How does a small protein hold on to a surface that is greasy in the middle and polar around the edge? The target is an SHSP domain-containing protein from Flammeovirga, and the sequence shown may be one domain of it. Its strands offer a hydrophobic patch of Val22, Phe29, Val31 and Phe82. Around that patch lie charged Glu24 and Lys51, and a loop, Pro85-Asn86-Asn87, whose polar groups need partners. A binder has to cover the grease without leaving the polar groups unsatisfied. The structures here are models, and every binding outcome is a prediction, not a measurement.

Target sequence: MSDVVNVLDTVNPLDAQVPMNVKEYAEGFTVEIVIPGVKKEDVEIAIDQNKLVVTYKHTEVEQEGVTYLKREFVGKDFKRSFTLPNNINVEGINASYDDGILSVVLPKNTPAEKKTIEIS

The starting binder has 80 residues. Helix 1 lies over the patch, and helix 3 runs beside the Asn86 loop. It is the first template, meaning the best design so far, against which each swap is judged.

Starting binder sequence: DRERFRGMSASQLFSYFFIMLIMYDDNDKYDDMLYDLFMDIYDYFKENGMEKEAREFQEQFRDPFEELAARRRKRLAAQQ

Predicted structure:
Amino acid sequence: MSDVVNVLDTVNPLDAQVPMNVKEYAEGFTVEIVIPGVKKEDVEIAIDQNKLVVTYKHTEVEQEGVTYLKREFVGKDFKRSFTLPNNINVEGINASYDDGILSVVLPKNTPAEKKTIEIS
Amino acid sequence: DRERFRGMSASQLFSYFFIMLIMYDDNDKYDDMLYDLFMDIYDYFKENGMEKEAREFQEQFRDPFEELAARRRKRLAAQQ
Repeated sequence: MSDVVNVLDTVNPLDAQVPMNVKEYAEGFTVEIVIPGVKKEDVEIAIDQNKLVVTYKHTEVEQEGVTYLKREFVGKDFKRSFTLPNNINVEGINASYDDGILSVVLPKNTPAEKKTIEIS
Repeated sequence: DRERFRGMSASQLFSYFFIMLIMYDDNDKYDDMLYDLFMDIYDYFKENGMEKEAREFQEQFRDPFEELAARRRKRLAAQQ
């Protein structure tokens, strides 16, 4: 019953530069990526053959008369890509951006996309 | 060596590999880690008599693994 958590807790901490969640459900996955302070139109999601590519370009806004007394985060460009597993319905991939979180939905293929040919 | 997978279901191992792809496939310094992880999970299934799961794992991640393998072959050839 409690065999789930410990191996995932050992997921590599070596390069956790971008906070993200990956949620799995019966019909697919959602990847949530923390990208504060971007406009929706500055985010691009593309499929290059079998590779998903997510990018955004940070636009600096000049602020006259402003002094940062404390600055723990700054905007910067983001790029992430990976080759899609074969069970992802590429045509159903969609994304939304809300409250500083980019959500990418990766639906699974229908169960019938691979069919065994019966020999009679 | 594959003791770290004990207690994980096949579905959890599939999801674990997928998470690692999402996190690291865009950086070639992790290609060997991802390649080895695929092989370790695949071998774990085979060693435990889970032939159906091994075939399903290979099929679900065929394209990611072939890409990793192709990049690995290029690196090894360049070292000669």

Problem: Trial 1 makes the swap p.Ser15Tyr. Binder Ser15, on helix 1, hydrogen-bonds to target Glu24. What does a large aromatic phenol do here?

Solution: It is predicted to impair binding, so Ser15 stays. Tyr15 keeps the hydrogen bond and adds packing on Glu24 and Phe29, while binder Gln12 gains contact with Val7. The contacts alone do not explain the loss; the bulkier ring may carry a cost they do not show.

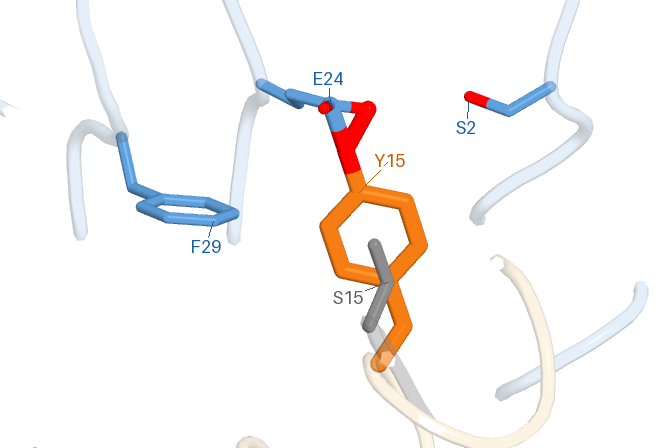
Close-up of p.Ser15Tyr, with the old side chain gray, the new one orange, and target residues Ser2, Glu24 and Phe29 blue. Only one of the repeated predictions is pictured each time, with dashes for its possible hydrogen bonds; some don't hold up in repeat predictions, and the text doesn't count them.

Problem: Trial 2 combines p.Ser15His/Ile22Gly/Gln60Ala/Arg62Thr. In the template, Ile22 packs on target Val22, Val31 and Phe82, while Gln60 and Arg62 meet the Asn86 loop. Can the interface take all four?

Solution: Predicted binding is sharply reduced, and the template is unchanged. The model gives no reliable placement, so there are no new contacts to read. Glycine has no side chain to cover the greasy patch, which may contribute, but the four swaps cannot be separated.

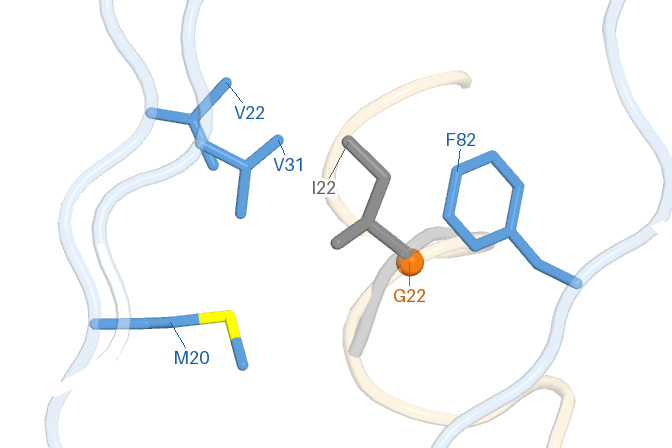
Close-up of p.Ile22Gly, laid onto the earlier design's pose, with target residues Met20, Val22, Val31 and Phe82.

Problem: Trial 3 is p.Gln60Tyr. Gln60, on helix 3, shares a backbone-to-backbone hydrogen bond with Asn86 and packs on Asn87. Does an aromatic ring suit this spot?

Solution: It is strongly disfavored by the calculation, and Gln60 remains. Yet Tyr60 shows the same backbone bond and the same packing on Asn87. The listed contacts leave the large drop unexplained.

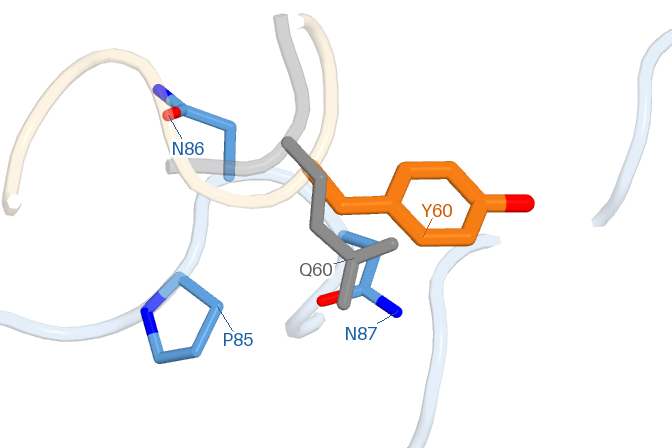
Close-up of p.Gln60Tyr, with target residues Pro85, Asn86 and Asn87.

Problem: Trial 4 is p.Leu21Ile. Leu21, on helix 1, only grazes target Phe82 and Thr83. Does moving the branch of an aliphatic side chain matter?

Solution: Predicted binding is essentially unchanged, so the template keeps Leu21. Ile21 settles more firmly against Phe82, but the two side chains match in size and greasiness, which probably explains the small effect.

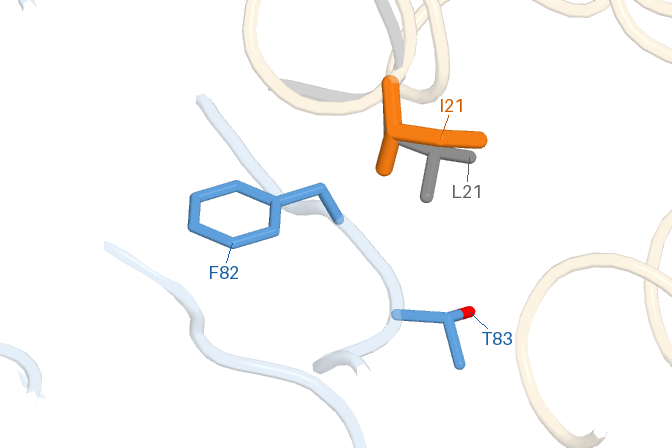
Close-up of p.Leu21Ile, with target residues Phe82 and Thr83.

Problem: Trial 5 is p.Arg62Thr, tested alone. Arg62 packs on Asn86 and also hydrogen-bonds to it through its own backbone. How much does the long charged side chain add?

Solution: Very little, it seems: the swap ranks about level with the template, which stays as it was. Thr62 loses the packing but keeps the backbone hydrogen bond, a contact that does not depend on the arginine side chain.

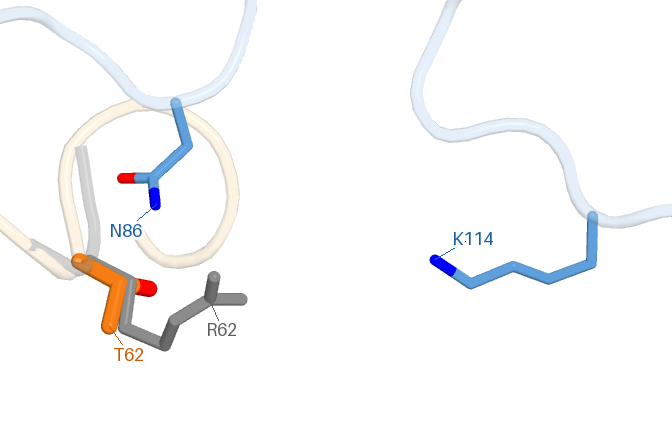
Close-up of p.Arg62Thr, with target residues Asn86 and Lys114.

Problem: Trial 6 is p.Pro64Ile. Pro64, on helix 3, packs on target Thr83, Leu84 and Pro85. Will another hydrophobic residue serve as well?

Solution: The swap ranks worse, and Pro64 stays. Ile64 touches only Thr83. Arg62 loses its contacts with Asn86, and Asp26 loses its backbone bond with Ser81. New polar contacts appear, including a Glu67 salt bridge with Lys51, but they do not seem to compensate for the narrower hydrophobic contact.

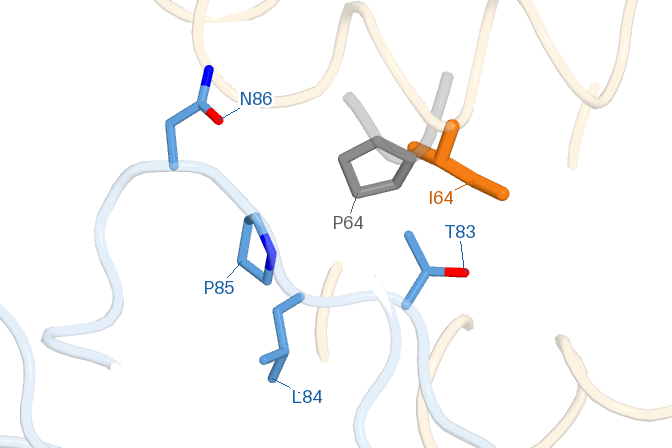
Close-up of p.Pro64Ile, with target residues Thr83, Leu84, Pro85 and Asn86.

Problem: Trial 7 is p.Tyr24Asn. Tyr24, near the end of helix 1, packs on target Asn12 and hydrogen-bonds to its backbone. Can a short amide replace the phenol?

Solution: The predicted effect is negative, and Tyr24 is kept. Asn24 holds no steady contact with the target, and the modelled pose shifts. Met8 leaves Val7, and Asp26 loses its backbone bond with Ser81, although Phe18 gains Val22. The smaller side chain, lacking an aromatic ring, probably cannot replace the tyrosine's packing.

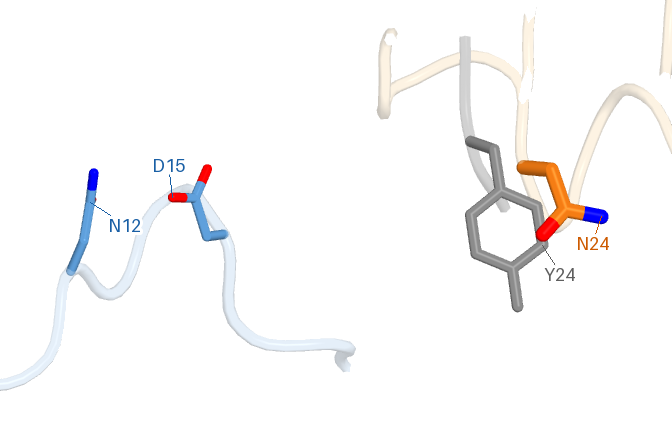
Close-up of p.Tyr24Asn, with target residues Asn12 and Asp15.

Problem: Trial 8 combines p.Asp25Phe/Glu59Pro/Gln60Gly/Asp63Ser. Asp25 packs on Phe82 and hydrogen-bonds to the backbone of Thr83. Asp63 hydrogen-bonds to Asn50 and Asn86, and Glu59 sits at the edge of Asn86. What follows when all four change?

Solution: Predicted binding is much reduced, and none of the swaps is carried forward. No dependable pose emerges, so the new contacts cannot be judged. Phenylalanine's side chain cannot form the hydrogen bond that Asp25 makes, one plausible factor among four.

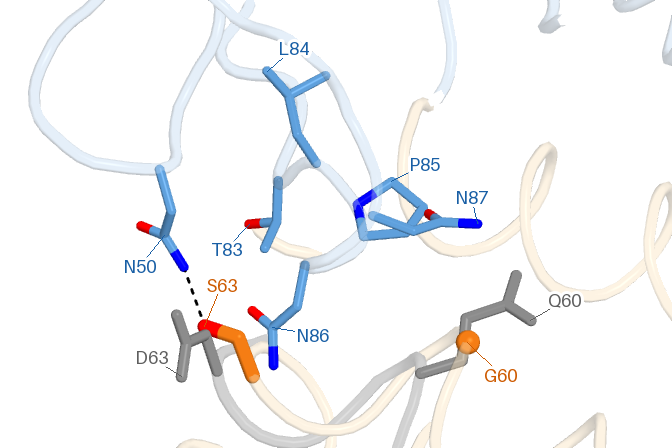
Close-up of p.Gln60Gly/Asp63Ser, with target residues Asn50, Thr83, Leu84, Pro85, Asn86 and Asn87.

Problem: Trial 9 is p.Gln60Glu. The new side chain is close to glutamine in size but negatively charged. Is that charge welcome beside Asn86 and Asn87?

Solution: The calculation ranks it far worse, so Gln60 stays. Glu60 keeps the old contacts and even adds a hydrogen bond to Asn87, and Glu67 gains a salt bridge with Lys51. Against that, the pose shifts and Met8 leaves Val7. These contacts do not account for so large a loss.

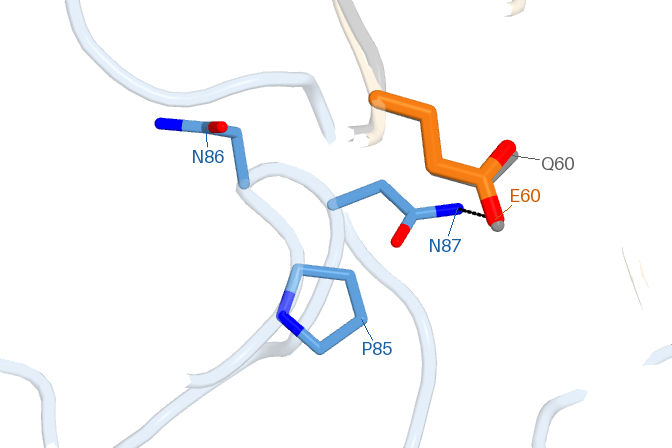
Close-up of p.Gln60Glu, with the old binder laid onto the new pose and target residues Pro85, Asn86 and Asn87.

Problem: Trial 10 combines p.Phe18Val/Ile19Leu/Phe61Ile/Asp63Thr. Phe18 packs on Phe29, Phe82 and Pro85; Ile19 on Val22; Phe61 on Pro85. Can aliphatic side chains replace the two aromatic ones?

Solution: Together the swaps are predicted to impair binding badly, and the template stands. Val18 loses Phe82, Ile61 merely brushes Pro85 and Asn86, and Leu19 still packs on Val22. Asp25 also loses its contact with Phe82. The loss of aromatic surface is a likely contributor, though the group does not isolate it.

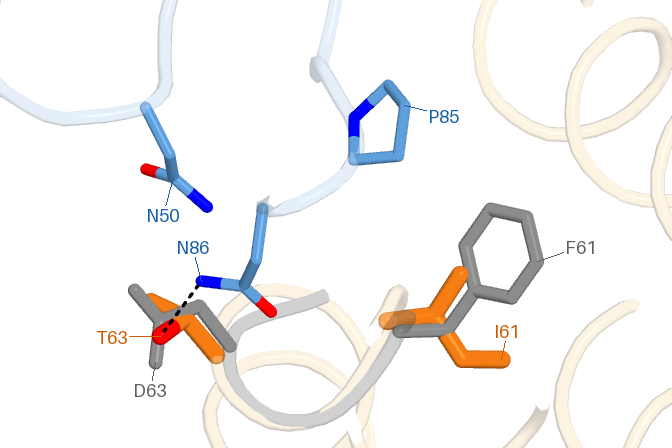
Close-up of p.Phe61Ile/Asp63Thr, with the old binder laid onto the new pose and target residues Asn50, Pro85 and Asn86.

Problem: Trial 11 tests p.Asp63Thr alone. Does helix 3 need the negative charge beside Asn50 and Asn86?

Solution: Apparently not, since predicted binding barely moves; the template still keeps Asp63. Thr63 retains both its side-chain and backbone hydrogen bonds to Asn86 and packs on Asn50, and Asp25 gains a salt bridge with Lys51. A neutral polar side chain seems to be enough here.

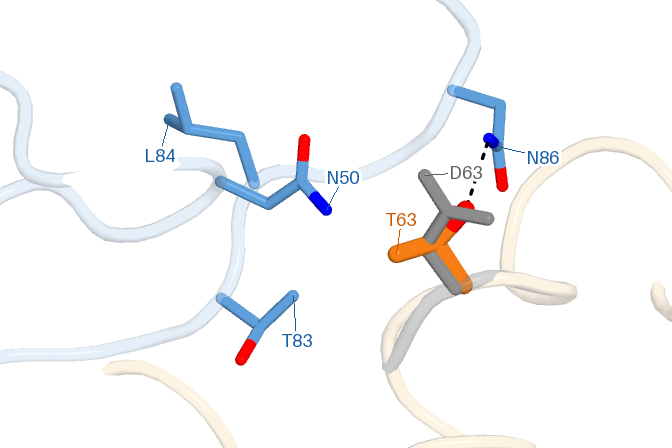
Close-up of p.Asp63Thr, with target residues Asn50, Thr83, Leu84 and Asn86.

Problem: Trial 12 combines p.Ile22Met/Tyr24Trp/Glu59Leu/Asp63Ser. It brings longer or larger hydrophobic side chains to three positions and a small polar one to the fourth. Does the extra grease help?

Solution: The group ranks worse, and all four swaps are dropped. Met22 keeps its three partners, and Trp24 moves onto Val11, Asp15 and Ala16. However, the pose shifts, Asp25 leaves Phe82 and Asp26 loses its backbone bond with Ser81. Those losses may outweigh the added hydrophobic surface, but no single swap can be blamed.

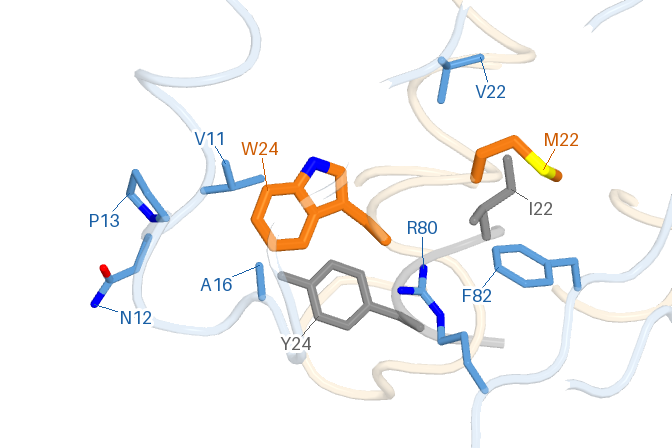
Close-up of p.Ile22Met/Tyr24Trp, with target residues Val11, Asn12, Pro13, Ala16, Val22, Arg80 and Phe82.

Problem: Trial 13 is p.Ile22Val, which trims the side chain facing the greasy patch while keeping it branched. Is slightly less bulk a gain or a loss?

Solution: The swap is predicted to improve binding, and Val22 joins the template. It still packs on target Val22, Val31 and Phe82. Phe18 gains contact with target Val22, while Met8 gives up Val7. A slightly smaller aliphatic group may simply fit this patch better.

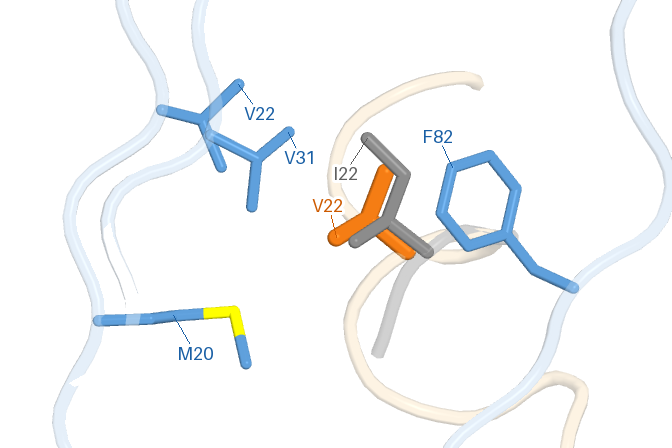
Close-up of p.Ile22Val, with target residues Met20, Val22, Val31 and Phe82.

Problem: Trial 14 adds p.Glu59Met/Gln60Arg/Asp63Pro/Glu67Asp to the template that carries Val22. All four lie on helix 3, near Asn86, Asn87 and Thr83. How does this reworked face perform?

Solution: It ranks better, and all four swaps are carried forward. Met59 gains a backbone hydrogen bond to Asn86, and Arg60 keeps Gln60's contacts. Pro63 gives up hydrogen bonds but still packs on Asn86. Asp67 now packs on and hydrogen-bonds to Thr83, and Asp26 gains a salt bridge with Lys51. The new polar contacts may help, but the credit belongs to the group.

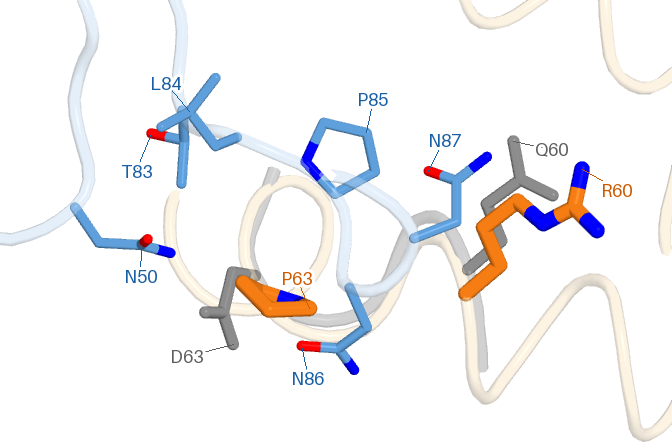
Close-up of p.Gln60Arg/Asp63Pro, with target residues Asn50, Thr83, Leu84, Pro85, Asn86 and Asn87.

Problem: Trial 15 returns to position 15 with p.Ser15Arg, placing a positive charge opposite target Glu24. Does a salt bridge beat a hydrogen bond?

Solution: Not by this prediction: binding is roughly unchanged, and Ser15 stays. Arg15 does form the salt bridge with Glu24, but it replaces a hydrogen bond that was already there, so the net gain may be small.

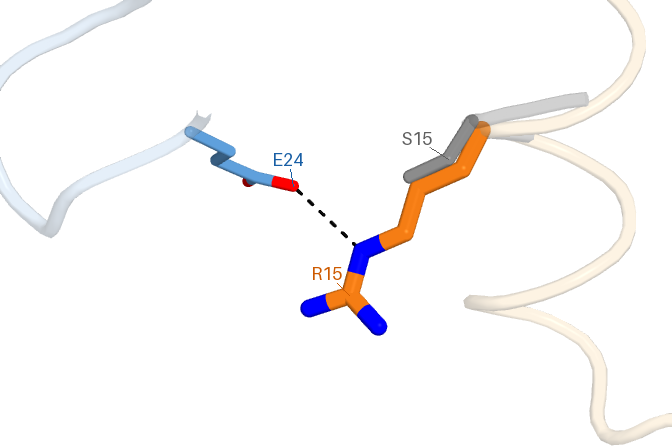
Close-up of p.Ser15Arg, with target residue Glu24.

Problem: Trial 16 combines p.Gly7Pro/Tyr16Leu/Phe18Trp/Ile19Val. In the template, Tyr16 packs on Val7, Phe18 on Phe29 and Pro85, and Ile19 on Val22. Does reshaping helix 1's greasy face pay off?

Solution: The group is heavily disfavored by the calculation, and the template is kept. Trp18 reaches Phe82 and Leu106 as well, Leu16 adds Leu8, and Pro7 touches Asp3. But Val19 loses steady contact, the pose shifts, and Asp26 exchanges its Lys51 salt bridge for a backbone bond with Ser81. More hydrophobic contact evidently does not guarantee a better prediction.

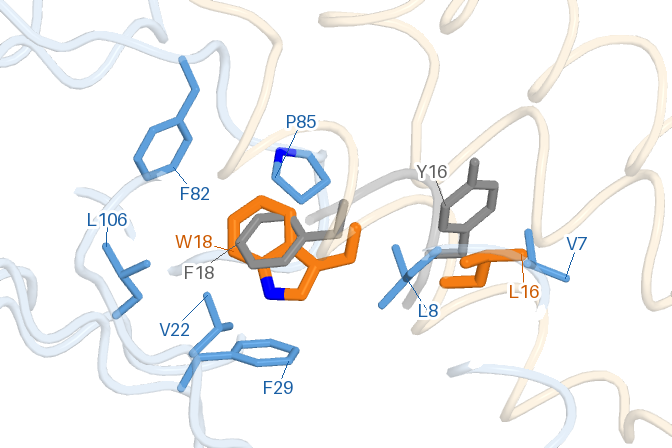
Close-up of p.Tyr16Leu/Phe18Trp, with target residues Val7, Leu8, Val22, Phe29, Phe82, Pro85 and Leu106.

The best design is therefore the one from trial 14, carrying p.Ile22Val/Glu59Met/Gln60Arg/Asp63Pro/Glu67Asp. It is predicted to bind far better than the start.

Final binder sequence: DRERFRGMSASQLFSYFFIMLVMYDDNDKYDDMLYDLFMDIYDYFKENGMEKEAREFQMRFRPPFEDLAARRRKRLAAQQ

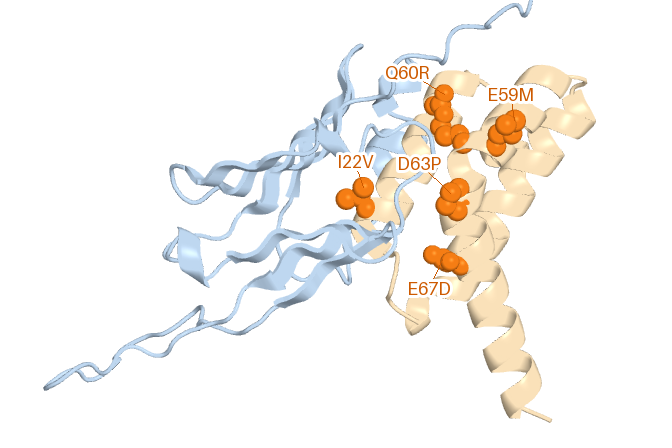
The whole final complex, target pale blue and binder pale orange, with the side chains that differ from the start as orange spheres.

What does this target want from a binder? On helix 1, the predictions favor a modest branched aliphatic at position 22, with valine ahead of isoleucine. Phe18 and Ile19 are best left alone, though their replacements were tested only in groups. Position 15 accepts serine or arginine opposite Glu24, but not tyrosine. Tyr24 is worth keeping, even though it is not among the final design's listed contacts. Asp25 and Asp26 supply polar contacts to Thr83, Ser81 and Lys51.

On helix 3, Phe61 and Pro64 cover Pro85, and isoleucine is a poor substitute at 64. Position 60 is sensitive: tyrosine and glutamate each fail alone, while arginine succeeds only in company. Position 63 tolerates threonine, and proline within the winning group. Asp67 suits Thr83 in that same group. Positions 21 and 62 matter little. Avoid adding bulk for its own sake, and be wary of positive charge near Lys51, where Arg71 already sits close and remains untested.